The binder covers a largely nonpolar surface of eukaryotic V-type proton ATPase subunit F, made of exposed strands, flanking helices and a proline-rich loop. It is a 94-residue minibinder that lays two helices across this surface, with a third at the edge.

Target: MAANRTLISVIGDEDTITGLLLAGIGHINEQQKKNFLIVDSKTQVSTIEAAFQEYTERKDIAILLINQHIAEKIRPTVDKYQQAFPALLEIPSKDHPYDPSKDSILKRVQKLSGD

Starting binder: GSKDRLKRAFEALGEVEYVLERLRETLRELERKNGKDPEAKELIKSLKNYIKIIERLLERVESKYKGPGRREFREVIKEVLRRFRRRDDDDDDD

All structures and binding outcomes here are computed, and none has been measured. Mutations are always in the binder, and each trial is compared with the parent, the leading design at that point.

## Trial 1: position 53

Ile53, in helix 2, rests against target Ile63 and Phe85. Would Ile53Phe be expected to raise or lower binding?

Result: Lower it, most likely. The variant cannot be placed reliably on the target, perhaps because the ring is too bulky for this site.

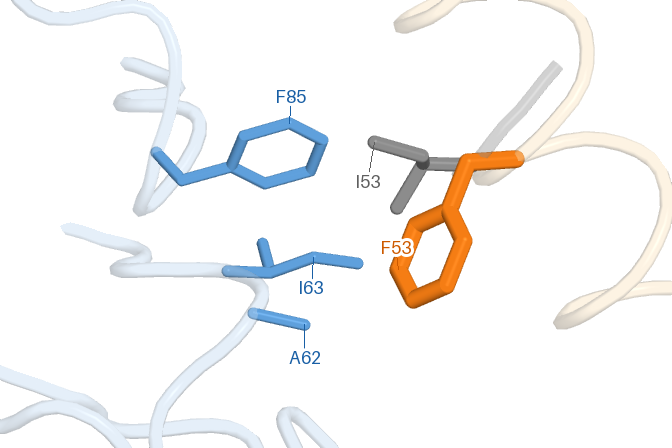
Ile53Phe overlaid on the parent's pose near target Ile63 and Phe85, with the old side chain gray, the new one orange and target residues blue. Here and below, any dashes link polar atoms that lie close in one sampled model; the text goes by what most predictions agree on, which may be fewer bonds.

## Trial 2: positions 30 and 53

Leu30, in helix 1, touches target Val109, while Ile53 meets target Ile63 and Phe85. What is the predicted outcome of Leu30Tyr + Ile53Tyr?

Result: Impaired binding, with no dependable model of the complex. A ring at 53 may again fit poorly, though Tyr30 could share the blame.

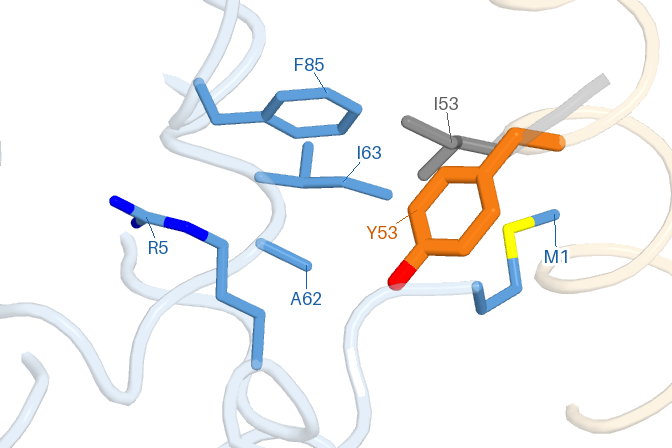
Ile53Tyr beside target Ile63 and Phe85.

## Trial 3: positions 18 and 43

Tyr18, in helix 1, lies against target Tyr98. Leu43, in helix 2, contacts target Arg108, Val109 and Leu112. Does Tyr18Phe + Leu43Met do anything to predicted binding?

Result: Yes, it strengthens it greatly, and this becomes the parent. Phe18 adds target Pro92, and Met43 keeps the same partners. Elsewhere, binder Glu11 gains a salt bridge to target Lys94, and binder Tyr50 a hydrogen bond to the backbone of target Ala84. A less polar ring and a more flexible chain may seat better, but their effects cannot be separated.

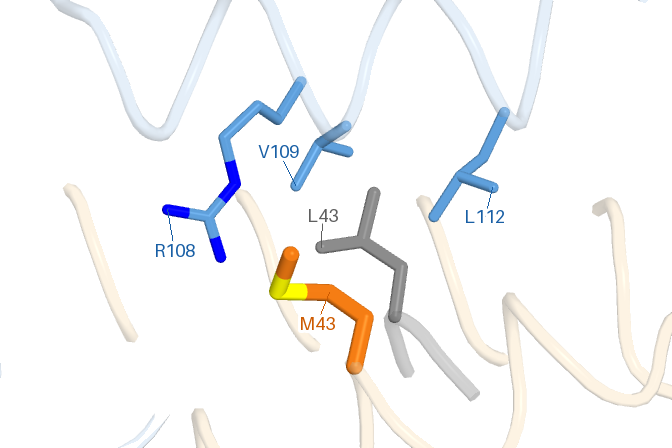
Leu43Met among target Arg108, Val109 and Leu112.

## Trial 4: positions 54 and 84

Ile54, in helix 2, touches target Leu89, and Phe84, in helix 3, touches target Pro92. Would Ile54Leu + Phe84Asn give a stronger or weaker predicted binder?

Result: Stronger, and both mutations are carried forward. Leu54 reaches target Ile63 as well as Leu89, while Asn84 stays against Pro92. Leucine's shape may cover the strands better, although either mutation could be responsible.

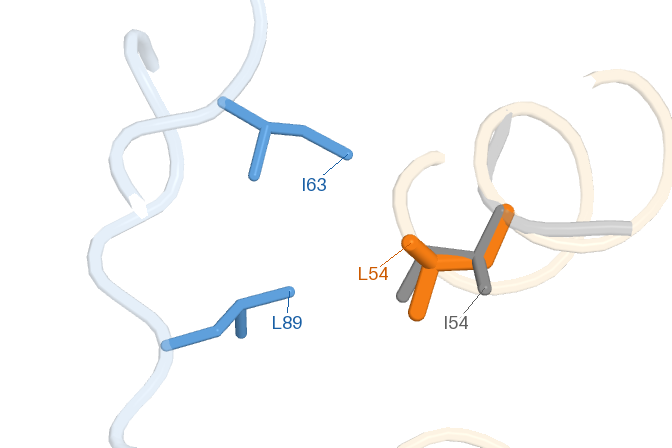
Ile54Leu with target Ile63 and Leu89.

## Trial 5: positions 46 and 84

Ser46, in helix 2, grazes target Ala84, and Asn84 meets target Pro92. Should Ser46Tyr + Asn84Tyr be considered a predicted gain of binding?

Result: No, it is a large loss, and the binder's placement becomes uncertain. Either ring might crowd the interface.

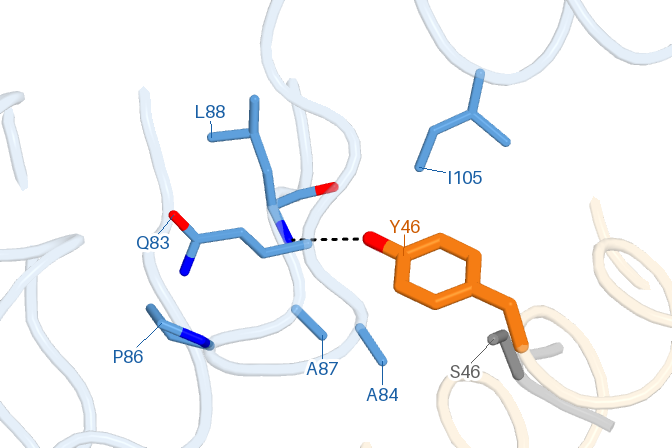
Ser46Tyr near target Ala84, Pro86 and Ala87.

## Trial 6: positions 9 and 23

In helix 1, Ala9 contacts target Leu22 and Leu23 contacts target Leu89. How does Ala9Gly + Leu23Glu affect the computed favourability of binding?

Result: It goes down sharply. Gly9 only brushes target Gly19, Leu20 and Ala23, and Glu23 brings its negative charge near target Asp103. Repulsion, lost nonpolar contact and a helix loosened by glycine could all contribute.

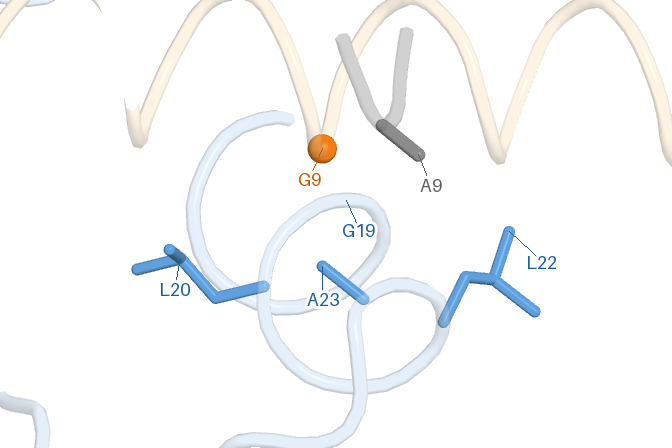
Ala9Gly facing target Gly19, Leu20, Leu22 and Ala23.

## Trial 7: position 64

Lys64, in helix 2, hydrogen-bonds to the backbone of target Ala23. Would Lys64Tyr be expected to raise or lower binding?

Result: Lower it, by a wide margin. Tyr64 finds no lasting partner, and binder Glu11 loses its salt bridge to target Lys94. These losses may explain part of the drop.

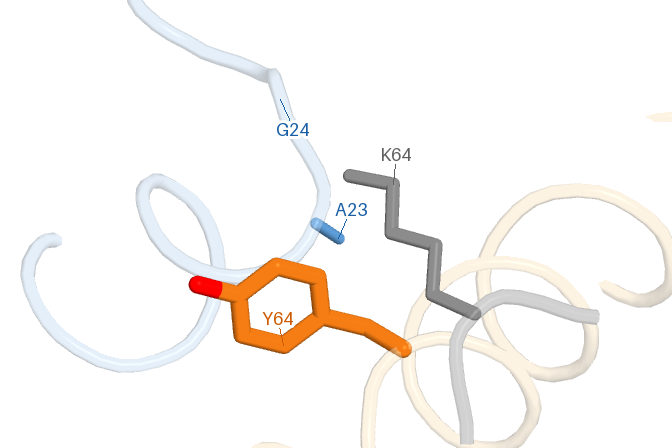
Lys64Tyr near target Ala23 and Gly24.

## Trial 8: position 13

Leu13, in helix 1, sits against target Ala23. What is the predicted outcome of Leu13Tyr?

Result: Improved binding, making this the new parent. Tyr13 only skims target Ile25, so its own contacts explain little. The benefit may be indirect: binder Arg8 and Asn84 gain hydrogen bonds to the backbones of target Asp15 and Tyr98, respectively.

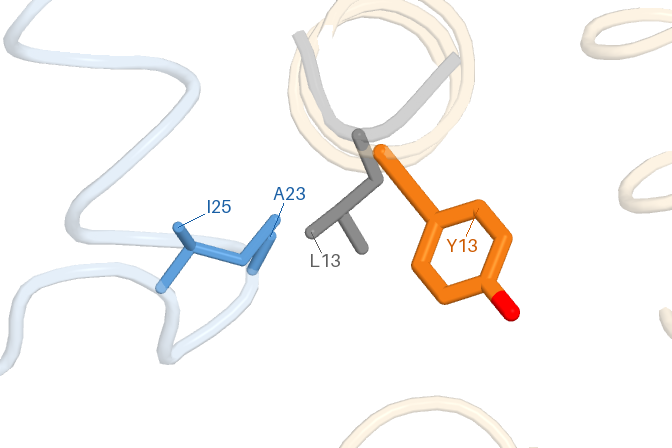
Leu13Tyr beside target Ala23 and Ile25.

## Trial 9: position 46

Ser46 still makes only glancing contact with target Ala84. Does Ser46Tyr alone do anything to predicted binding?

Result: Yes, it weakens it severely, leaving no trustworthy bound arrangement. There is probably too little room for a ring, which could also account for trial 5.

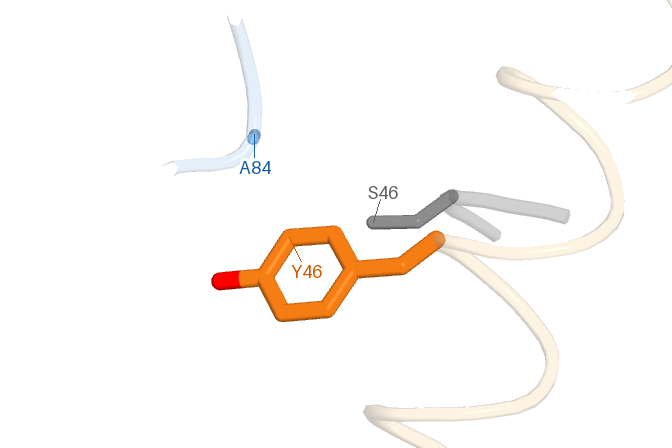
Ser46Tyr next to target Ala84.

## Trial 10: position 84

Asn84 now touches target Pro92 and Tyr98 and hydrogen-bonds to the Tyr98 backbone. Would Asn84Tyr alone give a stronger or weaker predicted binder?

Result: Weaker. Tyr84 keeps Pro92 and bonds to the backbones of target Ser93 and Lys94, but leaves Tyr98, as does binder Arg22. The small amide seems better suited to holding this loop.

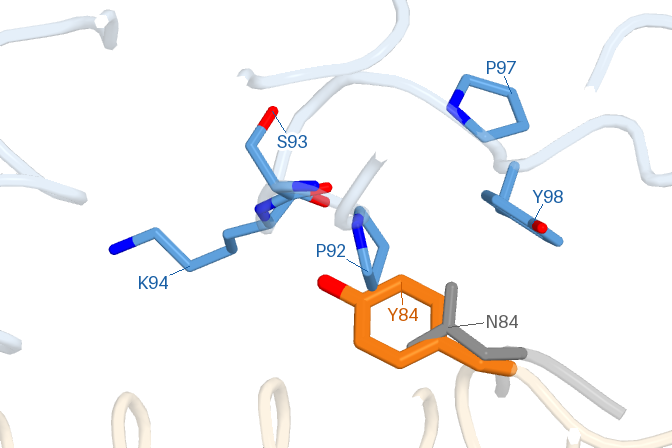
Asn84Tyr along target Pro92, Ser93, Lys94 and Tyr98.

## Trial 11: positions 16 and 30

In helix 1, Val16 meets target Ile25 and Leu30 meets target Val109. Should Val16Ile + Leu30Met be considered a predicted gain of binding?

Result: No, it loses heavily. Ile16 trades Ile25 for target Leu20 and Leu65, and Met30 adds target Leu112. Despite these contacts, the altered side chains may nudge the helix, since binder Arg8 loses its bond to the target Asp15 backbone.

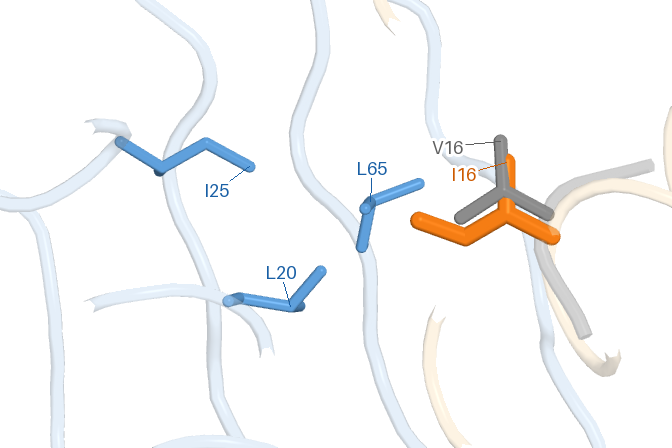
Val16Ile among target Leu20, Ile25 and Leu65.

## Trial 12: position 64

In the current parent, Lys64 has no persistent partner on the target. How does Lys64Tyr affect the computed favourability of binding here?

Result: It goes down. Tyr64 reaches target Ala23, but binder Ala9 loses that contact and binder Arg8 loses its backbone bond to target Asp15. Lys64 has no hydrogen bond to give up this time, so the ring may itself disturb its neighbours.

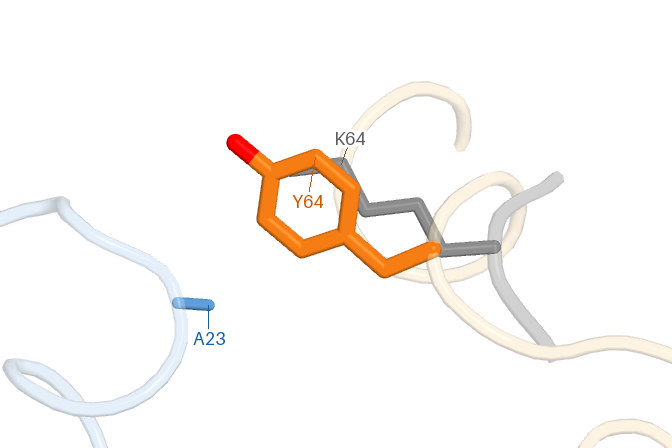
Lys64Tyr beside target Ala23.

## Trial 13: positions 8 and 84

Arg8, in helix 1, holds target Asp15 through a salt bridge and a backbone hydrogen bond. Asn84 engages target Pro92 and Tyr98. Would Arg8Leu + Asn84Tyr be expected to raise or lower binding?

Result: Lower it, most likely. Leu8 touches target Asp15 and Thr18 but can form neither polar link, and Tyr84 again leaves Tyr98. Asn84Tyr is unfavourable alone, so the cost of Arg8Leu is unclear.

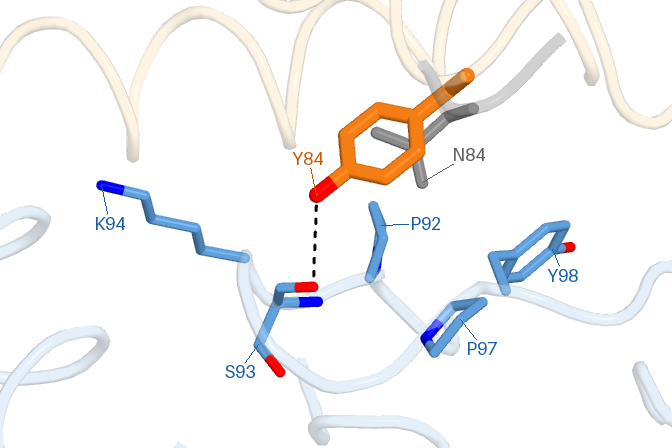
Asn84Tyr near target Pro92, Ser93 and Tyr98.

## Trial 14: positions 16 and 50

Val16 touches target Ile25. Tyr50, in helix 2, lies against target Ala84, Phe85 and Ala87 and bonds to the Ala84 backbone. What is the predicted outcome of Val16His + Tyr50Phe?

Result: Badly impaired binding, with no convincing position for the binder. Either a polar histidine in a nonpolar site or the missing tyrosine hydroxyl could be the cause.

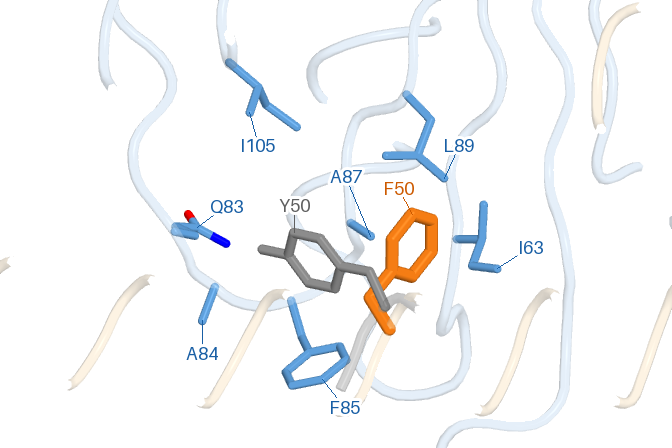
Tyr50Phe overlaid on the parent's pose near target Ala84, Phe85 and Ala87.

## Trial 15: position 23

Leu23 rests on target Leu89. Does Leu23Ala do anything to predicted binding?

Result: Yes, it weakens it drastically, and the complex cannot be modelled reliably. Alanine probably leaves a gap over the strand. Together with trial 6, this suggests a need for nonpolar bulk here.

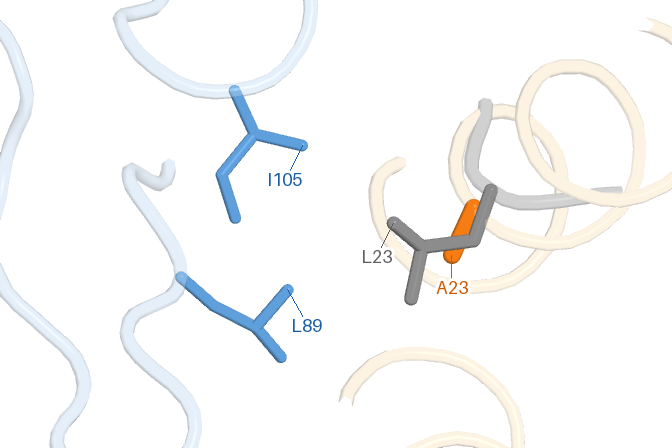
Leu23Ala with target Leu89 and Ile105.

## Trial 16: positions 30 and 49

Leu30 contacts target Val109, and Asn49, in helix 2, contacts target Phe85. Would Leu30Ile + Asn49Val give a stronger or weaker predicted binder?

Result: Weaker. Both keep their partners, though binder Ile53 slips off target Phe85 and binder Arg8 loses its backbone bond to target Asp15. The two beta-branched side chains may sit awkwardly in helices.

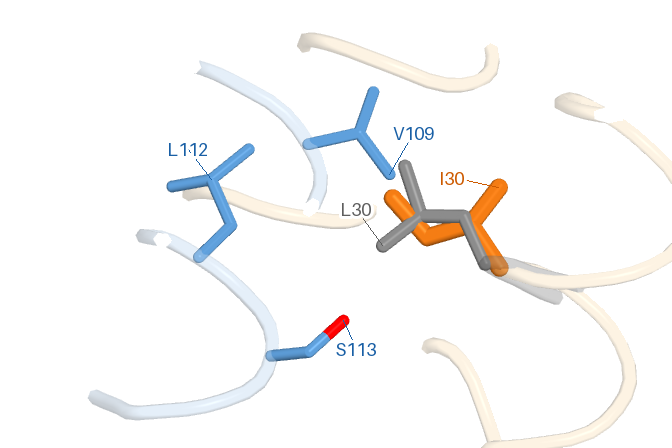
Leu30Ile beside target Val109, Leu112 and Ser113.

## Trial 17: position 22

Arg22, in helix 1, lies against target Tyr98. Should Arg22Asn be considered a predicted gain of binding?

Result: No, it loses binding. Asn22 scarcely reaches the ring, so arginine's length and broad charged tip probably suit it better.

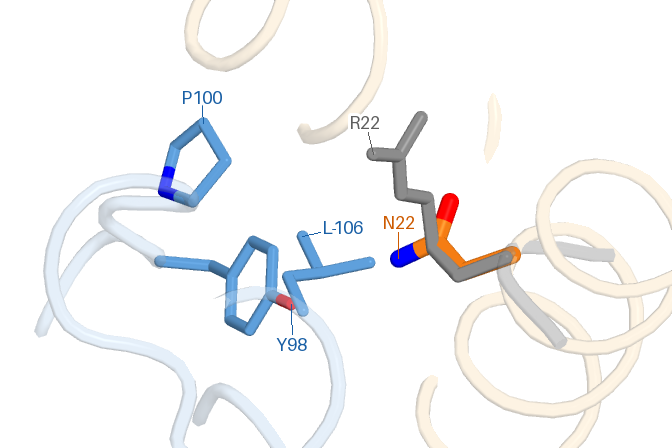
Arg22Asn near target Tyr98, Pro100 and Leu106.

## Trial 18: position 13

Tyr13 lightly touches target Ile25. How does Tyr13Phe affect the computed favourability of binding?

Result: It goes down. Phe13 nestles against target Leu20, Ala23 and Ile25, yet the two backbone hydrogen bonds gained in trial 8 disappear. The hydroxyl may favour a placement that preserves them.

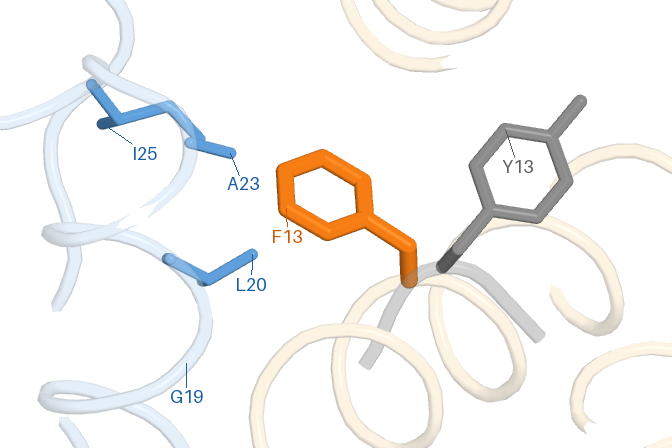
Tyr13Phe among target Leu20, Ala23 and Ile25.

## Trial 19: positions 50 and 86

Tyr50 contacts target Ala84, Phe85 and Ala87 and bonds to the Ala84 backbone. Arg86, in a binder loop, has no regular partner. Would Tyr50Leu + Arg86Ser be expected to raise or lower binding?

Result: Lower it, substantially. Leu50 touches target Ile63 and Ala87 but gives up Ala84 and Phe85, while Ser86 stays unengaged. Losing the tyrosine is the likelier cause, although it is not tested alone.

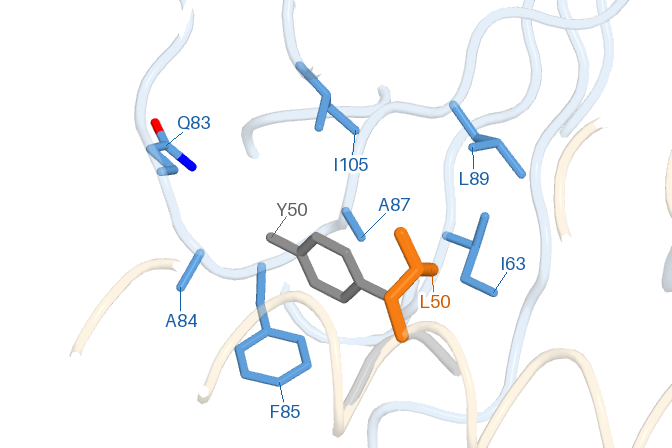
Tyr50Leu near target Ile63, Ala84, Phe85 and Ala87.

## What the target wants

The best design comes from trial 8 and carries Leu13Tyr + Tyr18Phe + Leu43Met + Ile54Leu + Phe84Asn. It is predicted to bind far better than the starting binder, through a confidently modelled interface.

Final binder: GSKDRLKRAFEAYGEVEFVLERLRETLRELERKNGKDPEAKEMIKSLKNYIKILERLLERVESKYKGPGRREFREVIKEVLRRNRRRDDDDDDD

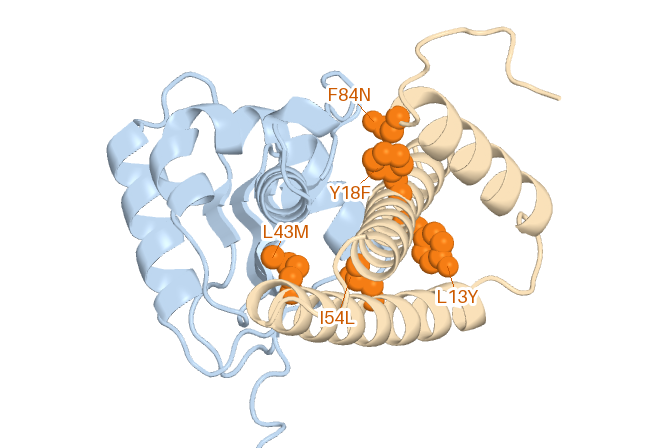
The final complex, with the target pale blue, the binder pale orange and side chains changed from the start as orange spheres.

The predictions favour an aliphatic centre, with binder Leu23, Ile53 and Leu54 covering target Leu89, Ile63 and Phe85. Binder Val16 meets target Ile25, while binder Leu30 and Met43 cover the target helix around Val109. Evidence for positions 16, 30, 43 and 54 comes only from paired mutations.

Around this centre, the favoured design holds target Tyr98 with an aromatic Phe18, a long Arg22 and a small, hydrogen-bonding Asn84. Binder Arg8 and Glu11 pair with the opposite charges of target Asp15 and Lys94. Tyrosine is preferred at binder position 13 and probably at 50, where it bonds to the target backbone.

The predictions argue against tyrosine at binder positions 46, 64 and 84, rings at 53, shortening Arg22, and shrinking or probably charging Leu23. Extra nonpolar contact appears to be a poor trade when the surrounding hydrogen bonds are lost.